Interviewer: The target is a nuclear transport factor 2 family protein from Alloalcanivorax, possibly just one domain of it: MQPISIDPDTFARQWLEAWNRHSLEDILAHYQDDVVFRSPMIPRITGAREGILRGKPALRAYWGQALTGLPDLRFELLDVLSGYETVTLYYKGHRGNVAETFLFGEKALVRESIACYAAG

The starting design is a 66-residue minibinder: SPLSPSQIEQIRAIIRISIAGFEMRMRNLVENNPGLGPEEVQRGFDEIFRDMIRLARANIEEVKRQ

The two are predicted to dock like this:
Amino acid sequence: MQPISIDPDTFARQWLEAWNRHSLEDILAHYQDDVVFRSPMIPRITGAREGILRGKPALRAYWGQALTGLPDLRFELLDVLSGYETVTLYYKGHRGNVAETFLFGEKALVRESIACYAAG
Amino acid sequence: SPLSPSQIEQIRAIIRISIAGFEMRMRNLVENNPGLGPEEVQRGFDEIFRDMIRLARANIEEVKRQ
């Protein structure tokens, strides 16, 4: 077995601190260049038909706009869950609670992540 | 050299994101600053537009280097 060398609590703290500092590059440093990000908010915000962004440049644009538009954005950690080569963060976000699952790849960088919101 | 399908997809996403961000920032300018006159609003819109183009261009250049 080749487990990903990630301490879930350390990842959770660093990831939320990066968001709460509004530091786009500190956020993106967690991700690999060819990352896949899935969120139901992507079509709502961009008008795209799919809720998928591919590659760090698109993600930089997407989260950059979010940080600019939400200058008071602050996430509050509620729980940390570990899975196989994954971490799920449960946190209070801008639109209510989010369960976000991070799939780690090489060099302990996020290869894919999935943001899930409460049904509304 | 020609762009790959993956690069084209990323650029399309960046463009959509930039347009959505432009709309949001323009609306926020007007709603958060109701006392601005027309000249001040126009200067704010121009600045937001220039900034959006600069950021979109930078992200697109990064895609082209892939």

Where do they meet?

Designer: At a mostly helical patch of the target, including P57, A58, R60, A61, Y62, Q65, T68 and G69, bordered by I45, loop residue A48 and strand residues L53 and R54. The binder's first helix makes most of the contact, joined by E62 and V63 on its second. All structures and outcomes here are computed, and no binder has been made or tested.

Interviewer: Is S18Y predicted to improve on the starting design?

Designer: Yes, it's an improvement, and becomes the working design. The binder's S18 has no stable contact, whereas tyrosine reaches the target's A61 and Q65, probably covering surface that serine cannot. Binder N28 and N59 also gain hydrogen bonds to the target's backbone at G69 and P57 respectively, while binder Q10 leaves the target's R54.

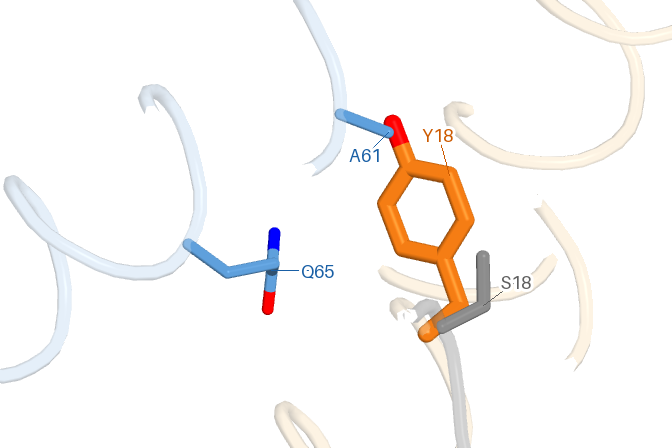
S18Y beside the target's A61 and Q65, with the old side chain gray, the new one orange and target residues blue. Throughout, dashed lines are the polar contacts of just the one model drawn; the text goes by what most predictions agree on, which may be fewer bonds.

Interviewer: What is the expected outcome of R25V?

Designer: Probably much weaker binding. The binder's R25 lies against the target's T68, and with valine the mutant has no reliable pose. A short, branched, nonpolar side chain may suit this polar spot poorly.

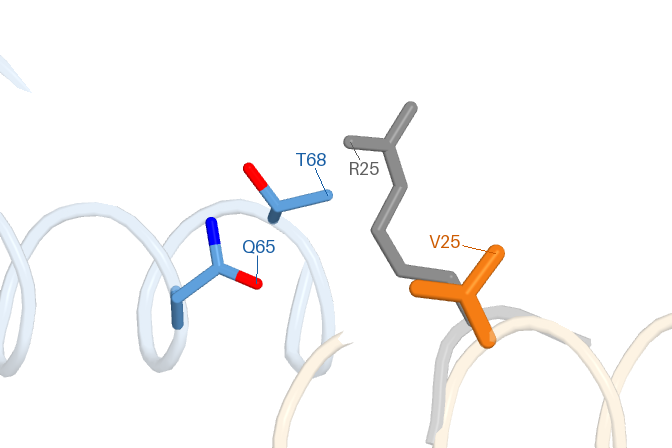
R25V with the target's Q65 and T68.

Interviewer: M24F: keep or toss?

Designer: Either, as predicted binding is about the same, so methionine stays. Both side chains rest on the target's G69, where glycine leaves room for a large hydrophobic neighbor. Binder I17 gains contact with the target's Q65, while binder N28 loses its hydrogen bond.

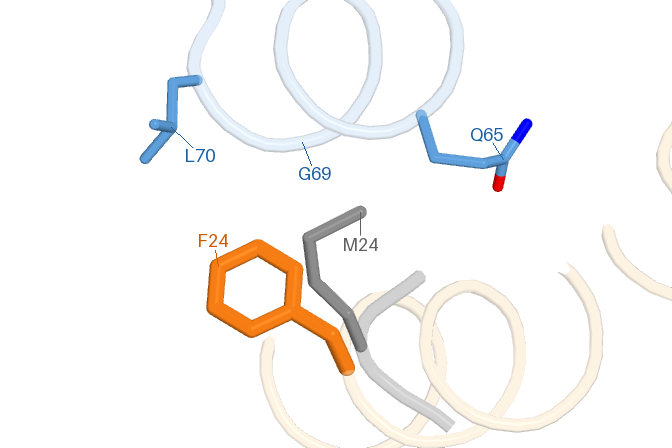
M24F with the target's Q65, G69 and L70.

Interviewer: How would you classify the predicted effect of I17M on affinity?

Designer: Strongly detrimental. The binder's I17 nestles among the target's L53, A61 and Y62, and the methionine mutant cannot be placed with confidence. Both are hydrophobic, so isoleucine's compact, branched shape probably matters.

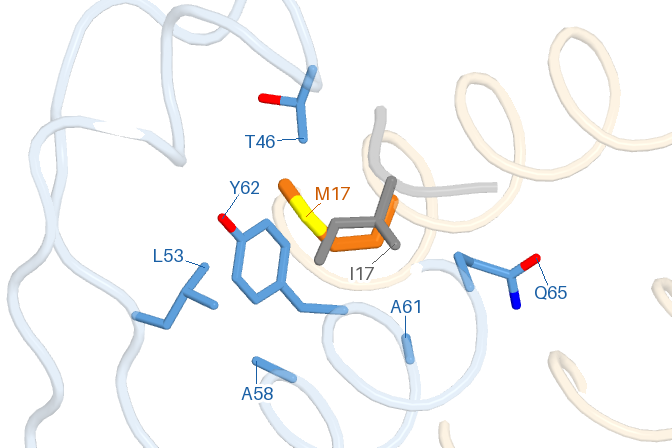
I17M with the target's T46, L53, A58, A61, Y62 and Q65.

Interviewer: Does the N59F mutant retain less predicted affinity than the working design?

Designer: Yes, far less. The binder's N59, on the second helix, hydrogen-bonds to the backbone of the target's P57. Phenylalanine leaves no convincing pose, perhaps because its ring is too bulky so close to the target.

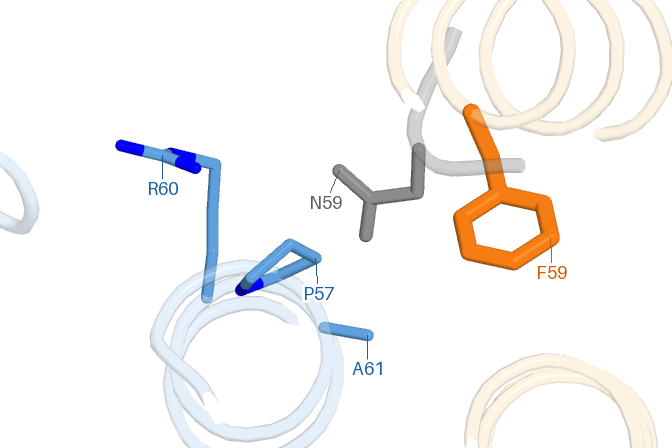
N59F with the target's P57, R60 and A61.

Interviewer: Is A13W with N59M a predicted improvement?

Designer: No, it's a long step backward. The binder's A13 only grazes the target's L53, and N59 makes that backbone bond. With both enlarged, the pose is uncertain. Crowding is plausible, but neither edit can be blamed alone.

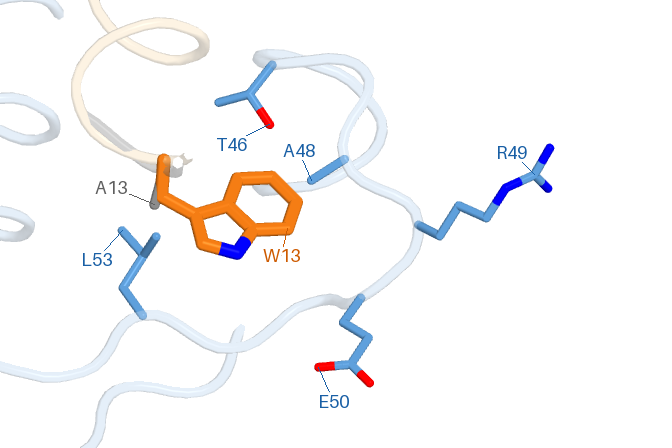
A13W, laid onto the earlier design's pose, with the target's T46, A48, R49, E50 and L53.

Interviewer: What should we expect from I14Q?

Designer: Probably greatly diminished binding. The binder's I14 covers the target's P57 and A58, and glutamine yields no dependable pose. Those nonpolar side chains offer its amide little in exchange for shedding water.

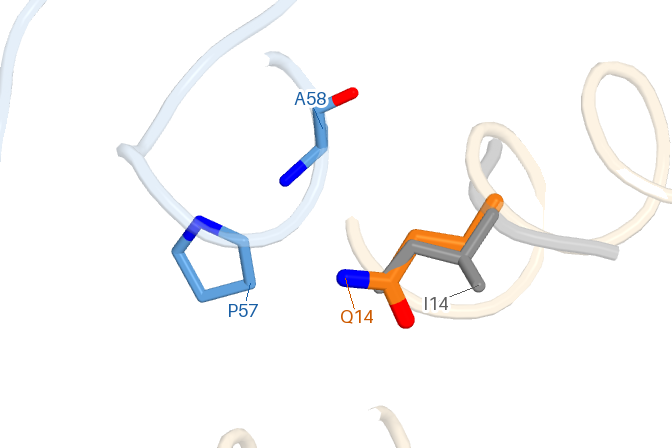
I14Q, laid onto the earlier design's pose, with the target's P57 and A58.

Interviewer: Do we keep or toss R25Q?

Designer: Keep; predicted binding improves, and this is the new working design. Like arginine, glutamine lies against the target's T68, but it adds a hydrogen bond to the target's Q65, which binder M52 stops touching. Together with the valine result, this suggests the position wants reach and a polar tip, with no need for charge.

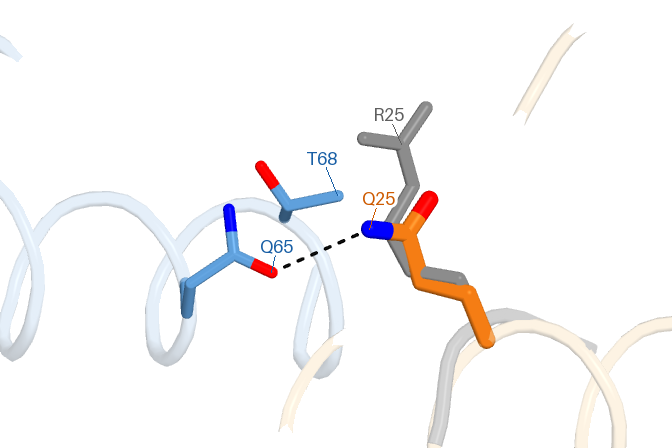
R25Q with the target's Q65 and T68.

Interviewer: Is Y18F predicted to be enhancing, neutral or detrimental?

Designer: Detrimental, by a wide margin. The binder's Y18 sits on the target's A61 and Q65, but phenylalanine holds no lasting contact. Binder A20 also leaves the target's I45, and binder N59 trades its hydrogen bond for simple packing on the target's P57. The hydroxyl may help seat the ring, though no hydrogen bond from it appears.

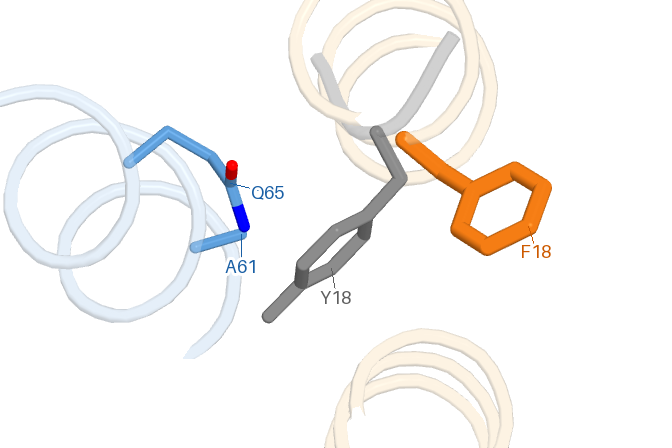
Y18F with the target's A61 and Q65.

Interviewer: Does L55Q with N59A retain less predicted affinity?

Designer: No, it holds more, and both edits carry forward. Binder position 55 only brushes the target's Q65, before and after. A59 gives up the hydrogen bond and just skims the target's P57, while binder R16 gains a bond to the backbone of the target's G47. Credit can't be divided, but the asparagine's bond looks dispensable, which fits bulk being the trouble with phenylalanine.

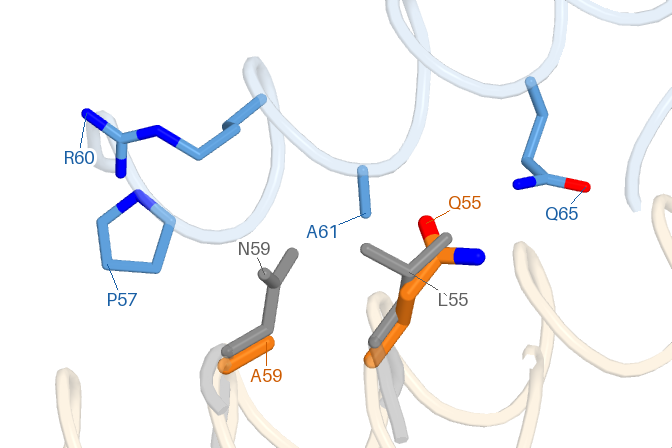
N59A and L55Q with the target's P57, R60, A61 and Q65.

Interviewer: Does E9K improve predicted binding?

Designer: No, it's a major setback. The binder's E9, salt-bridged to the target's R54 at the start, now only just reaches it. Lysine makes no consistent contact, and binder Q10 shifts from R54 to the target's P57 and A58, hydrogen-bonding to the latter's backbone. Repulsion between lysine and arginine is a likely cause.

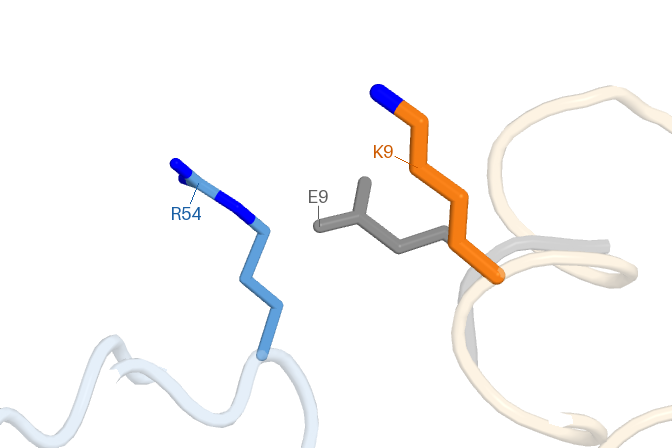
E9K with the target's R54.

Interviewer: And the expected outcome of E9M?

Designer: Probably diminished binding, though less severely than with lysine. Methionine also loses the glancing contact with the target's R54. Negative ahead of neutral, and neutral ahead of positive, suggests that charge counts here even with little direct contact.

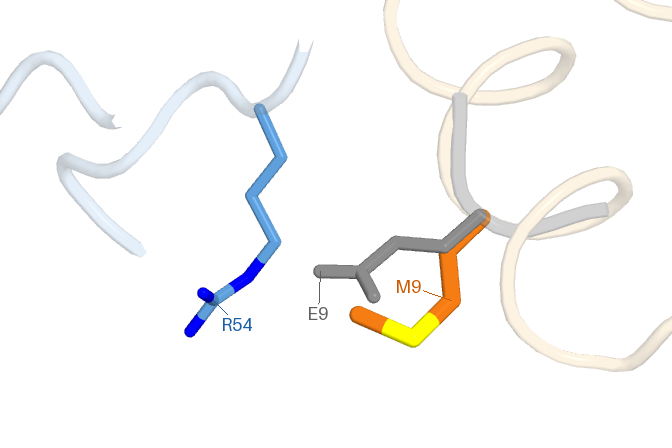
E9M with the target's R54.

Interviewer: A13V with E62I: keep or toss?

Designer: Toss; predicted binding worsens sharply. The binder's A13 lightly touches the target's L53 and A58, valine only L53. Binder I62 still rests on the target's P57 but lacks glutamate's salt bridge to the target's R60. Binder N28 regains its backbone bond, and binder Q10 loses the target's R54. The missing salt bridge is a suspect, but valine may contribute.

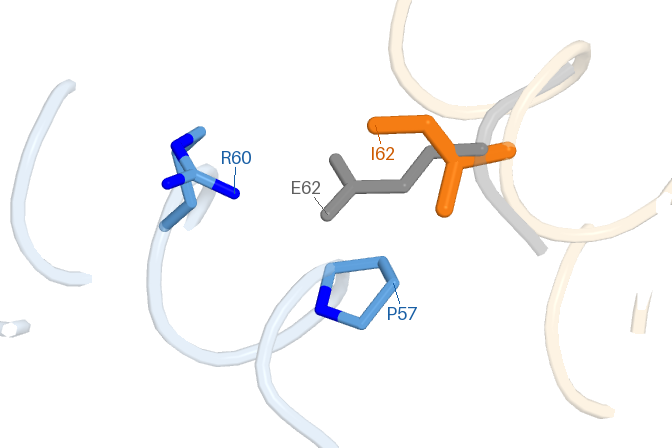
E62I with the target's P57 and R60.

Interviewer: How do you classify the predicted effect of I14E with E62Q?

Designer: Heavily detrimental, with no trustworthy pose. One edit puts a charge where the binder's I14 covers the target's P57 and A58. The other removes the charge that pairs with the target's R60. Given I14Q, the first might suffice, but this mutant doesn't separate them.

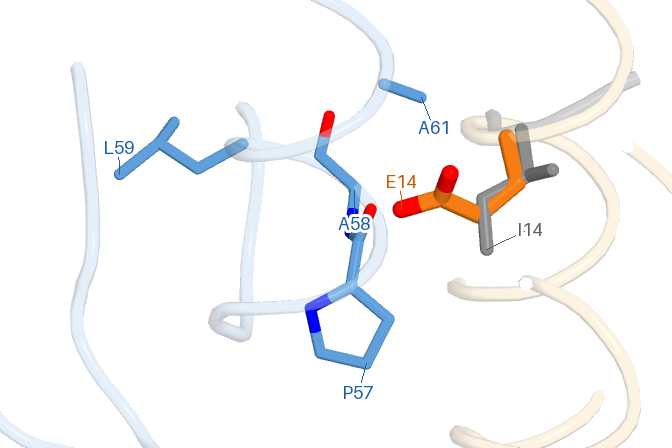
I14E, laid onto the earlier design's pose, with the target's P57, A58, L59 and A61.

Interviewer: Does M26K leave less predicted affinity than the working design has?

Designer: No, it holds more, so K26 joins the working design. Neither side chain at this first-helix position has a stable target contact, and binder R16 loses its bond to the target's G47. The contacts don't explain the gain.

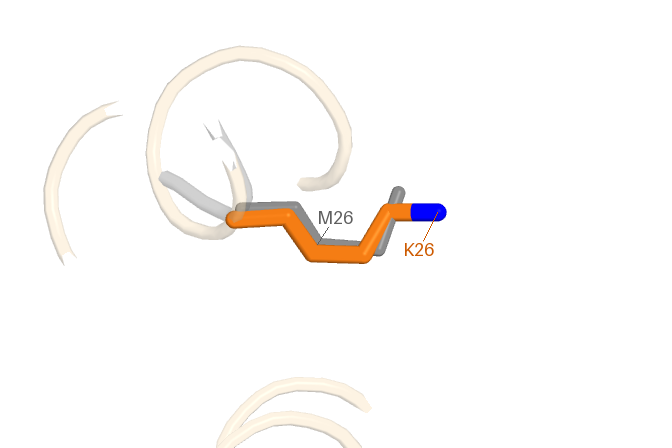
M26K, with no target residue close enough to be drawn.

Interviewer: Is Y18S with I48L a predicted improvement?

Designer: No, it's a big step backward. Serine gives up tyrosine's hold on the target's A61 and Q65, and binder M24 comes off the target's G69. Binder position 48, on the second helix, has no regular target contact either way. Losing tyrosine is the likelier cause, given the other mutants at 18, though I48L isn't assessed alone.

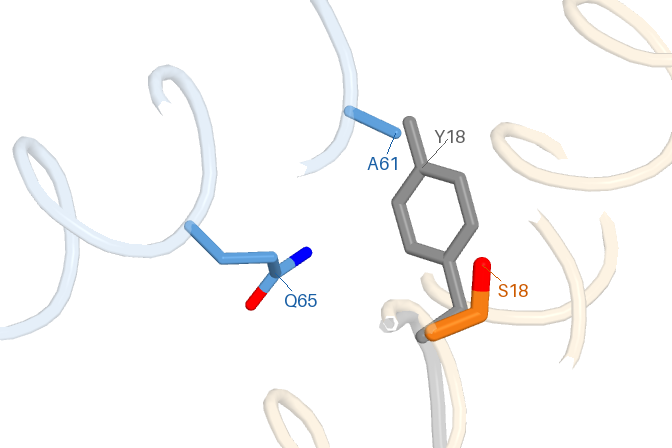
Y18S with the target's A61 and Q65.

Interviewer: Which design comes out best overall?

Designer: The one carrying S18Y, R25Q, M26K, L55Q and N59A, predicted to bind far better than the start and with a confidently modelled interface: SPLSPSQIEQIRAIIRIYIAGFEMQKRNLVENNPGLGPEEVQRGFDEIFRDMIRQARAAIEEVKRQ

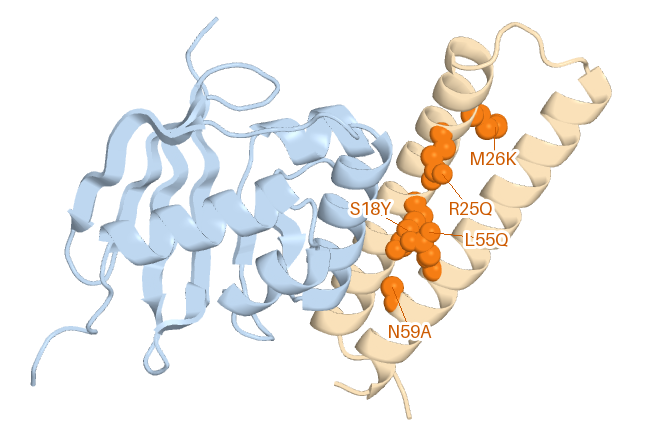
The final complex, with the target pale blue, the binder pale orange and side chains that differ from the start as orange spheres.

Interviewer: So what does this target want from a binder?

Designer: The predictions favor a hydrophobic center on the first helix: isoleucine at 14 over the target's P57 and A58, and at 17 against its L53, A61 and Y62. Beside these, they favor tyrosine at 18 on the target's A61 and Q65, and glutamine at 25, bonding to its Q65 and resting on its T68. Methionine or phenylalanine at 24 covers the target's G69.

Around that center, binder Q10 meets the target's R54, binder R16 its A48, and binder V63 its P57. The predictions favor glutamate at 9 near the target's R54 and, on evidence only from paired edits, glutamate at 62 for its R60 and alanine at 13. Lysine at 26 helps for unclear reasons, and glutamine at 55 with alanine at 59 helps as a pair.

They disfavor polar residues at 14, methionine at 17, phenylalanine or serine at 18, valine at 25, bulk at 59 and, at 9, losing the negative charge or especially reversing it.